Student: The target is the ribosome assembly RNA-binding protein YhbY: MSSLSPKEKRRLADSVQQEAPHVHVGKRGLCSEVLDEIDRQLEAREVIKVRILKSALQVENCDRKTLAKKLAEAVGAEILDIRGLTAVLYRKRRLYKR

The starting nanobody, numbered sequentially, is: EVQLLESGGGLVQPGGSLRLSCAASGRDISAQPMGWFRQAPGKGREFVATISREFGTAYYGDSVKGRFTISRDNSKNTAYLQMNSLRAEDTAVYYCAADLGSGLGKRRFEYSEYWGQGTQVTVSS

Folding the sequences together gives this model.
Amino acid sequence: MSSLSPKEKRRLADSVQQEAPHVHVGKRGLCSEVLDEIDRQLEAREVIKVRILKSALQVENCDRKTLAKKLAEAVGAEILDIRGLTAVLYRKRRLYKR
Amino acid sequence: EVQLLESGGGLVQPGGSLRLSCAASGRDISAQPMGWFRQAPGKGREFVATISREFGTAYYGDSVKGRFTISRDNSKNTAYLQMNSLRAEDTAVYYCAADLGSGLGKRRFEYSEYWGQGTQVTVSS
């Protein structure tokens, strides 16, 4: 669970507002390749913008808010913002244990 | 403390099927993602499949996609792996894993907090 305050969440969401989406989810839905890419981007950036194409909603048979929640759960991320067909996800990098 | 107990392994002919179970005991693990990994002798641990808790979102390693199906029964704290069209290269010790703190990507799951002892699957003619 995130301990981010509402102000911190807003600041993080704003930090990527001007960027192009880092990942698109389309007709492949939440397949392994898409989830792996999102996981990689979260580990690299912690905050990412995901574009949800209408074809993703069709293949997953759900609305955009539900799809964003499914995605966040699958990759262990928190949703910072959902706007139109864009979701901003956050996941703090995990410390490696050896 | 959480304990994971795998069952359902065994010897099977190529083309055959097995169903693995992973029963979690201790605290309620139905709130956690669960998954399966495997390890053949002399090789590293390979991702097989994971399933999320609430929505049941599953995903699979490329080598098993289309042949294996992961499912879960949250009321019994149990995950299942249905393995069909088994091949010799599926021979391995299969481990169940669970992570209490984060979601499952295959890279993140390799650092999971809880692992079972494993169950042997051998595919041989």
């Amino acid at each position: 669970m995130s301990s981010l305050s509402p102000k911190e969440k807003r600041r993080l969401a704003d930090s990527v507002q001007q960027e192009a989406p880092h990942v698109h989810v389309g007709k492949r839905g939440l397949c392994s390749e898409v989830l792996d890419e999102i996981d990689r981007q979260l580990e690299a950036r912690e905050v990412i913008k995901v574009r949800i194409l209408k074809s993703a909603l069709q293949v997953e048979n759900c609305d955009r808010k539900t799809l964003a929640k499914k995605l966040a759960e699958a990759v262990g991320a928190e949703i910072l913002d959902i706007r139109g067909l864009t979701a901003v996800l956050y996941r703090k990098r995990r410390l490696y244990k050896r | 403390e959480v304990q994971l107990l795998e069952s359902g392994g065994g010897l099977v002919q190529p083309g055959g099927s097995l169903r693995l179970s992973c029963a979690a005991s201790g605290r309620d693990i139905s709130a956690q993602p669960m998954g399966w990994f495997r390890q053949a002798p002399g090789k590293g641990r390979e991702f097989v499949a994971t399933i999320s808790r609430e929505f049941g979102t599953a995903y699979y390693g490329d080598s098993v996609k289309g042949r294996f199906t992961i499912s879960r029964d949250n009321s019994k704290n149990t995950a299942y792996l249905q393995m069909n069209s088994l091949r010799a290269e599926d021979t391995a010790v299969y481990y169940c894993a669970a992570d209490l703190g984060s979601g499952l990507g295959k890279r993140r799951f390799e650092y999971s907090e809880y692992w079972g002892q494993g169950t042997q699957v051998t595919v041989s003619s």

Tutor: Every structure and change in binding described here is predicted, not measured.

Student: Round one is p.Gly105Glu, in the binder's CDR3, where glycine has no steady contact. Does it bind worse?

Tutor: No, it is predicted to be equivalent, so the starting sequence remains the working design. Glutamate lies against the target's Asp39, where like charges may cancel any benefit of contact.

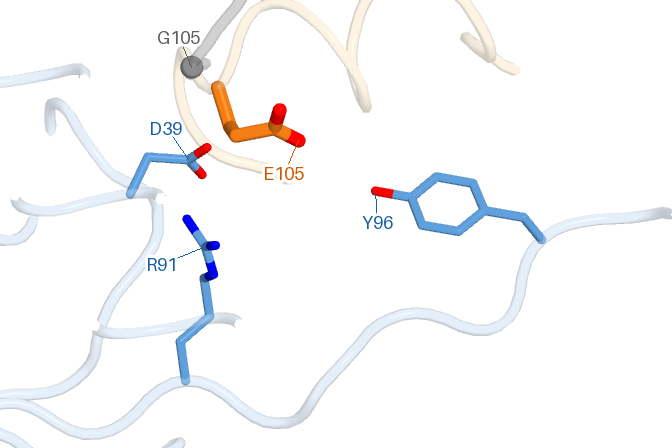
p.Gly105Glu near the target's Asp39, with the old side chain gray, the new one orange and target residues blue. Only one of the repeated predictions is pictured each time, with dashes for its possible hydrogen bonds; a bond that most other predictions lack is treated as absent in the text.

Student: Next is p.Phe55Trp + p.Ser112Tyr. Phe55, in CDR2, rests against the target's Lys69, Lys70 and Glu73; Ser112 has no steady partner. Gain or loss?

Tutor: A predicted loss, with no reliable docking. Tryptophan may be too bulky there, but either mutation could be responsible.

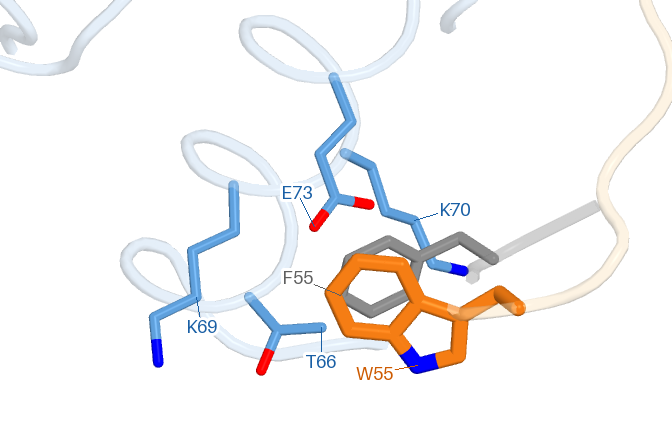
p.Phe55Trp with the target's Lys69, Lys70 and Glu73.

Student: The binder's Thr57 touches the target's Ala74, and Tyr59 covers its Ser32 and Leu35. What is p.Thr57Leu + p.Tyr59Ala likely to do?

Tutor: Little, by prediction. Leucine also reaches the target's Lys70, but alanine loses tyrosine's contacts, and the binder shifts, shedding two backbone hydrogen bonds. Gains and losses may cancel. Neither mutation is kept.

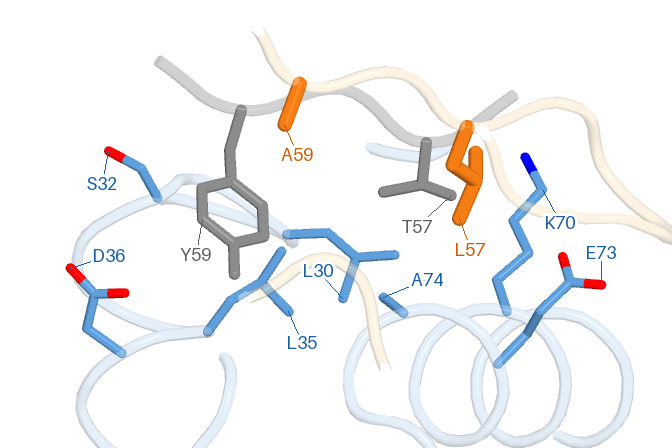
p.Thr57Leu + p.Tyr59Ala with the target's Ser32, Leu35, Lys70 and Ala74.

Student: Leu104, in CDR3, forms a backbone-to-backbone hydrogen bond with the target's Ala74. Is binding lost with p.Leu104Ile?

Tutor: No, predicted binding improves, and this becomes the working design. Isoleucine keeps the bond and also nestles against Ala74. Branching nearer the backbone probably puts nonpolar surface within reach of that small residue.

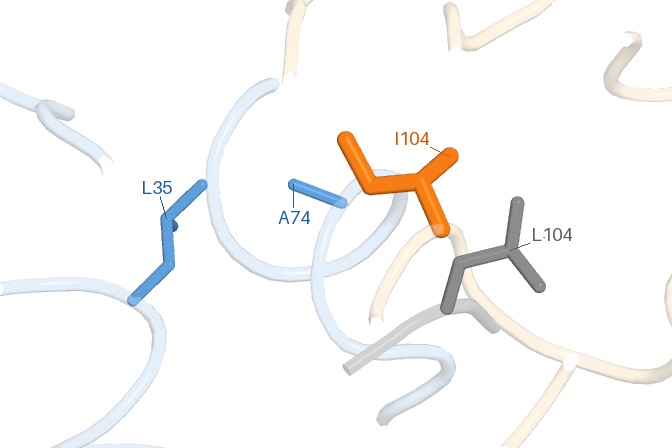
p.Leu104Ile with the target's Leu35 and Ala74.

Student: Now p.Phe55Tyr + p.Tyr111Glu. Phe55 still lies on the target's Lys69, Lys70 and Glu73, and Tyr111, in CDR3, on its Arg94. Does the binder attach better?

Tutor: No, about as before in the model, so neither is kept. Tyr55 preserves the ring's contacts, while Glu111 trades Arg94 for a salt bridge with the target's Lys97, perhaps an even exchange.

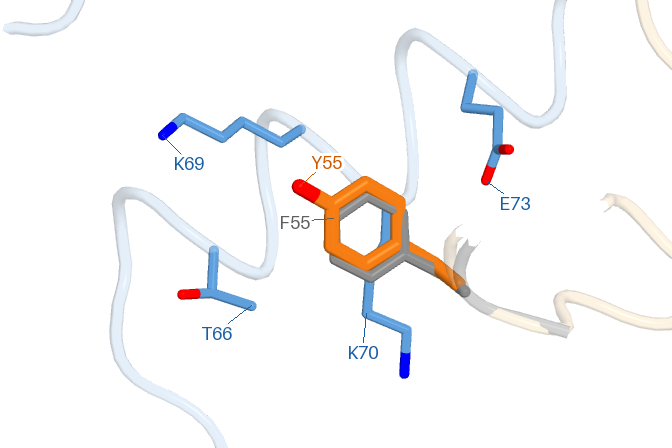
p.Phe55Tyr with the target's Thr66, Lys69, Lys70 and Glu73.

Student: In CDR2, Glu54 has a backbone hydrogen bond to the target's Glu73, and Ala58 grazes its Leu35. Claim: p.Glu54Asp + p.Ala58Gly binds better. Agree?

Tutor: Disagree; it is predicted to bind far worse, with no dependable placement. Glycine might loosen the loop, or aspartate alter its turn; this round cannot separate them.

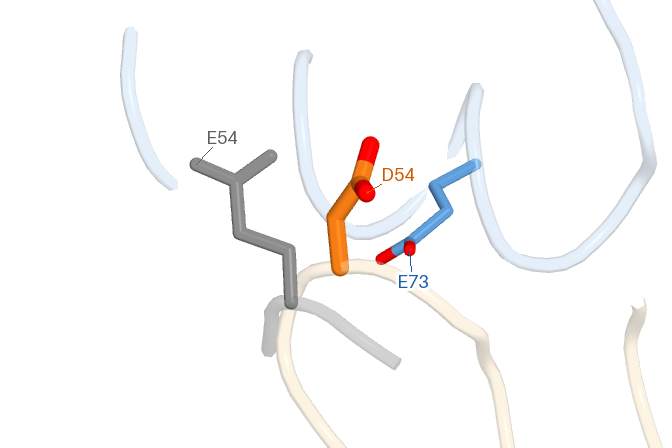
p.Glu54Asp with the target's Glu73.

Student: Take p.Tyr59Gln + p.Gly105Tyr + p.Arg108Met. Tyr59 covers the target's Ser32, Leu35 and Asp36, hydrogen-bonding to the last. Gly105 skims its Ala74. Arg108 pairs with its Glu43 but sits near its Arg91 and Arg94. Is this worse?

Tutor: No, equivalent by prediction, and the working design stands. Gln59 keeps only Leu35, while Tyr105 hydrogen-bonds to Asp36 and touches Asp39. Met108 gives up both attraction and repulsion. The exchanges plausibly balance.

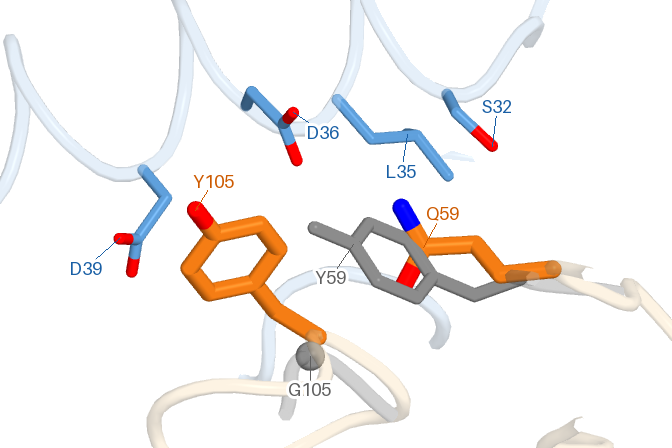
p.Tyr59Gln + p.Gly105Tyr with the target's Ser32, Leu35, Asp36 and Asp39.

Student: Ser52, in CDR2, sits against the target's Glu73 and hydrogen-bonds to it. Is p.Ser52Lys a gain or a loss?

Tutor: A large predicted loss, leaving no trustworthy complex. Opposite charges attract, but lysine probably cannot fit where little serine bonds at close range.

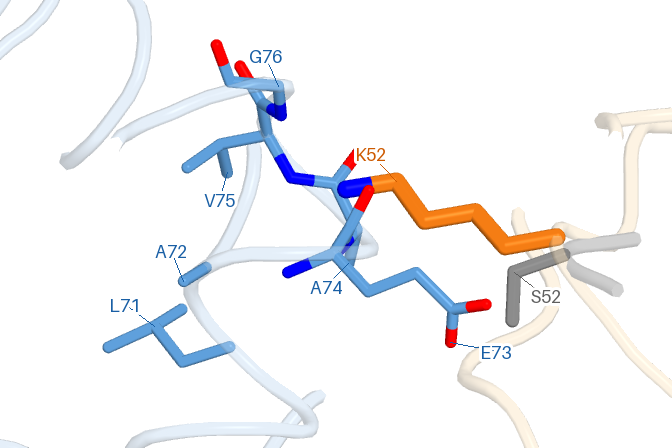
p.Ser52Lys laid onto the earlier design's pose, with the target's Glu73 and Ala74.

Student: What is p.Phe55Val + p.Tyr59Leu + p.Glu110Trp likely to do? The two rings lie on the target's helices, around Lys70 and Leu35 respectively; Glu110 has no steady contact.

Tutor: Sharply diminish predicted binding; no convincing arrangement emerges. Removing both rings probably costs much contact surface, though tryptophan could contribute too.

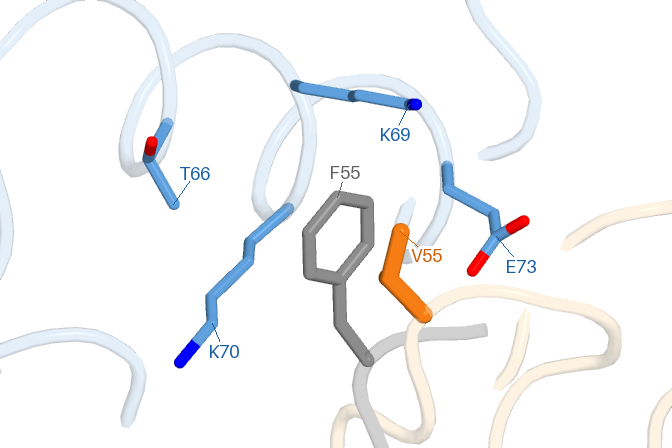
p.Phe55Val with the target's Lys69, Lys70 and Glu73.

Student: Is binding lost with p.Phe55Glu alone, replacing the ring beside the target's Lys69, Lys70 and Glu73?

Tutor: Yes, predicted binding falls steeply, and the docking is unreliable. Lysines have long hydrocarbon stems, and this site seems to want a ring across them more than an opposite charge. Glu73 may also repel the acid.

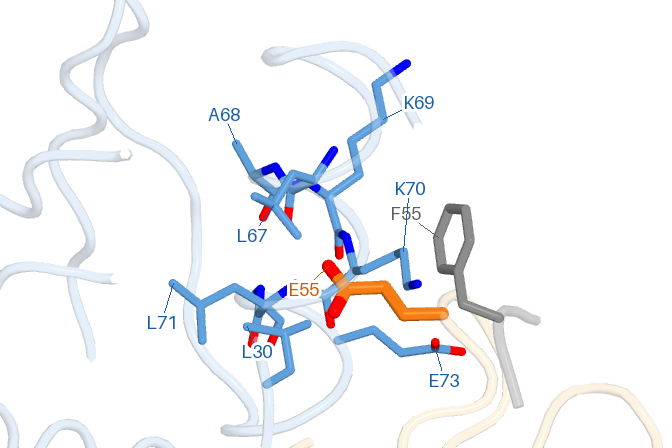
p.Phe55Glu laid onto the earlier design's pose, with the target's Lys69, Lys70 and Glu73.

Student: The binder's Ala58 only brushes the target's Leu35. Does it attach better after p.Ala58Leu?

Tutor: No, far less well in the model, with no settled position. Contacts don't explain this. Since the variant with glycine here also fares badly, alanine may support the loop's shape.

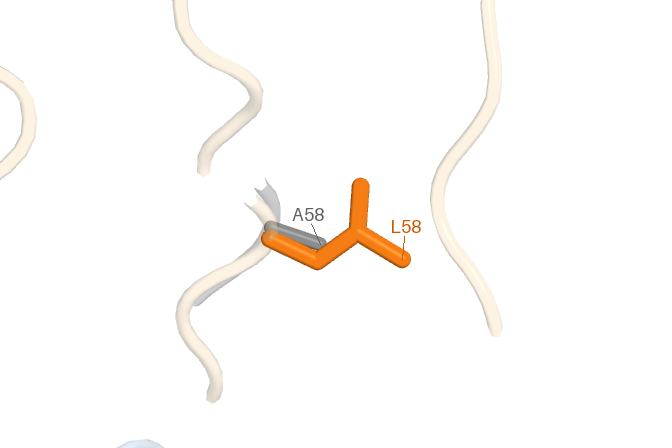
p.Ala58Leu, with no target residue close enough to be drawn.

Student: Tyr59 lies on the target's Ser32, Leu35 and Asp36, hydrogen-bonding to Asp36. Claim: p.Tyr59Phe binds better. Agree?

Tutor: Disagree; predicted binding is worse. The ring touches the target's Cys31, Ser32 and Leu35 but loses Asp36, and the binder's Lys65 loses its salt bridge to the target's Glu33. The hydroxyl probably helps, although variants with alanine or glutamine here hold level, perhaps through their accompanying mutations.

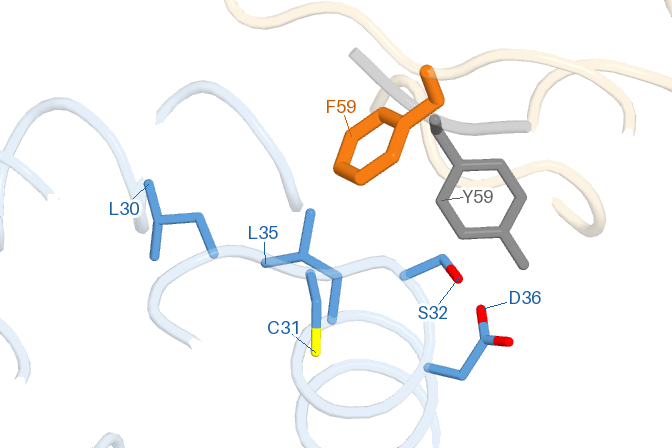
p.Tyr59Phe with the target's Cys31, Ser32, Leu35 and Asp36.

Student: Arg107, in CDR3, has no steady contact in the working design. Is p.Arg107Tyr worse?

Tutor: Yes, far worse by prediction, with no credible docking. Current contacts don't explain it, but this arginine pairs with the target's Asp39 in the starting design, so its charge may matter.

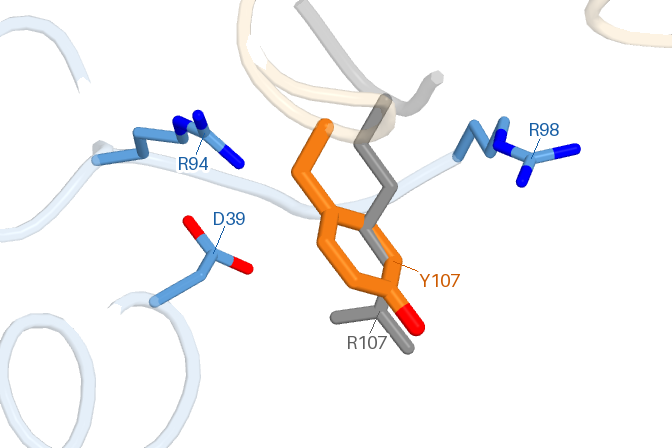
p.Arg107Tyr with the target's Asp39, Arg94 and Arg98.

Student: Now p.Phe55Tyr + p.Gly105Leu. Phe55 spans the target's Lys69, Lys70 and Glu73, while Gly105 hardly meets its Ala74. Gain or loss?

Tutor: A predicted gain, and both enter the working design. Tyr55 adds the target's Thr66, and Leu105 settles against its Asp39 and Val75. Leucine may supply nonpolar contact that glutamate and tyrosine did not, but neither mutation is tested alone.

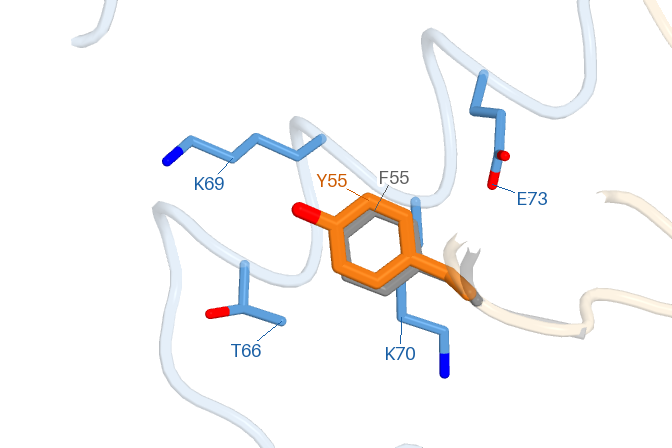
p.Phe55Tyr with the target's Thr66, Lys69, Lys70 and Glu73.

Student: Tyr55 now holds that patch, and Ile104 touches and backbone-bonds to the target's Ala74. What is p.Tyr55Asp + p.Ile104Gln likely to do?

Tutor: Greatly diminish predicted binding, leaving no reliable complex. Both replace close-fitting hydrocarbon with polar groups. Aspartate echoes the result with glutamate at 55, though glutamine may share the blame.

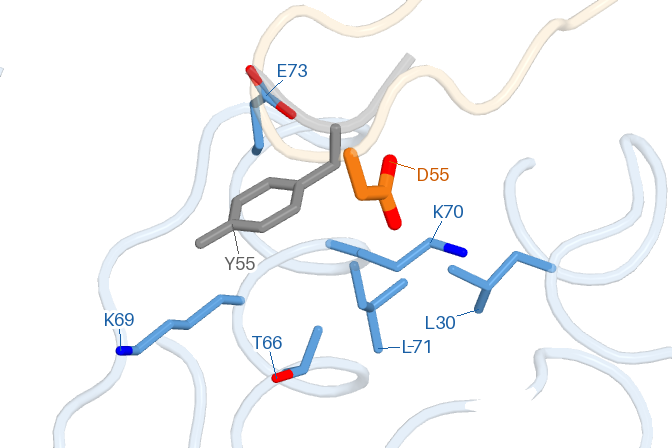
p.Tyr55Asp laid onto the earlier design's pose, with the target's Thr66, Lys69, Lys70 and Glu73.

Student: Leu105 touches the target's Asp39 and Val75. Is binding lost with p.Leu105Ile?

Tutor: No, it is predicted to be preserved, and leucine stays. Isoleucine keeps both contacts and adds the target's Leu35. Branching seems less important here than at 104.

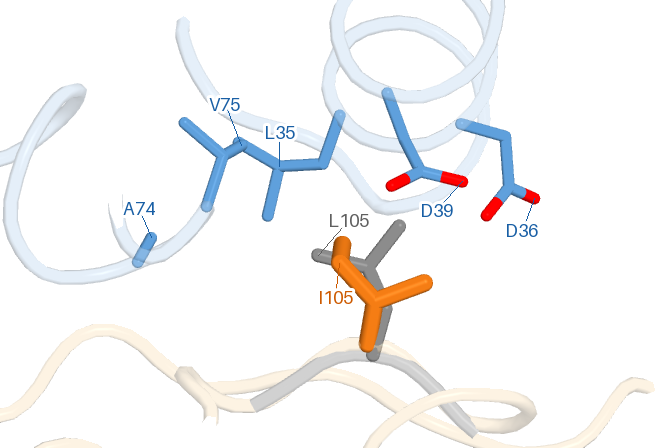
p.Leu105Ile with the target's Leu35, Asp39 and Val75.

Student: Consider p.Thr57Val + p.Ser102Lys + p.Tyr111Asn. Thr57 touches the target's Ala74; Ser102 grazes its Gly76, and Tyr111 its Arg94 and Tyr96. Does the binder attach better?

Tutor: Yes, in the model, and all three are kept. Val57 meets the target's Leu30, Lys70 and Ala74, Lys102 only brushes its Ser2 and Gly76, and Asn111 has no steady partner. Swapping threonine's hydroxyl for a methyl plausibly suits that nonpolar patch, but valine's share is not isolated.

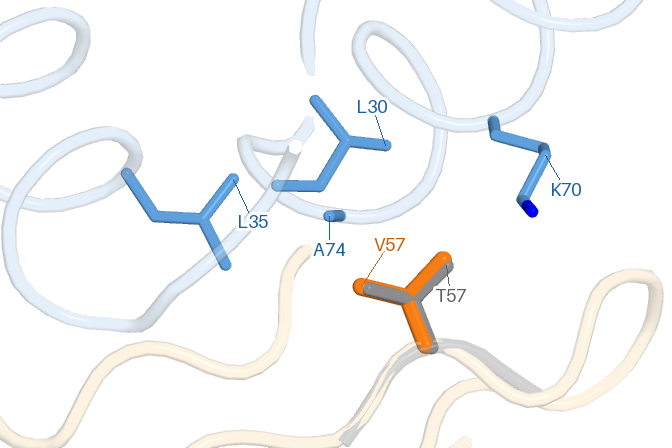
p.Thr57Val with the target's Leu30, Lys70 and Ala74.

Student: Which design is best overall?

Tutor: This last one, with a confidently modelled interface and far better predicted binding than the start: EVQLLESGGGLVQPGGSLRLSCAASGRDISAQPMGWFRQAPGKGREFVATISREYGVAYYGDSVKGRFTISRDNSKNTAYLQMNSLRAEDTAVYYCAADLGKGILKRRFENSEYWGQGTQVTVSS

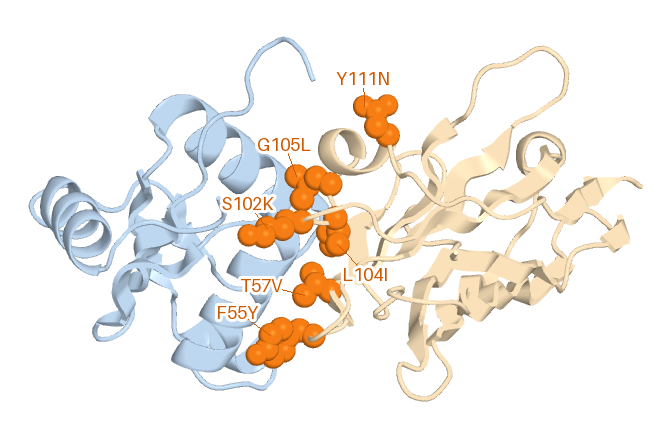
The final complex, target pale blue and binder pale orange, with side chains that differ from the start as orange spheres.

Student: What does this target want from a binder?

Tutor: The predictions favor a close fit against its helices. The target's Glu73 takes hydrogen bonds from the binder's small Ser52 and the backbone of residues 53 to 55. Position 55 suits phenylalanine or tyrosine across the target's Lys69 and Lys70. Medium-sized nonpolar side chains suit the patch around its Leu30, Leu35, Ala74 and Val75: isoleucine at 104 most clearly, and probably valine at 57 and leucine or isoleucine at 105.

They also favor keeping the binder's Ala58 and its polar links to the target's acids: Tyr59 to Asp36, Lys65 to Glu33, and Arg107 to Asp39 and Glu43. They disfavor lysine at 52, acids at 55, leucine at 58, phenylalanine at 59 and tyrosine at 107. An opposite charge nearby appears to be no substitute for fit.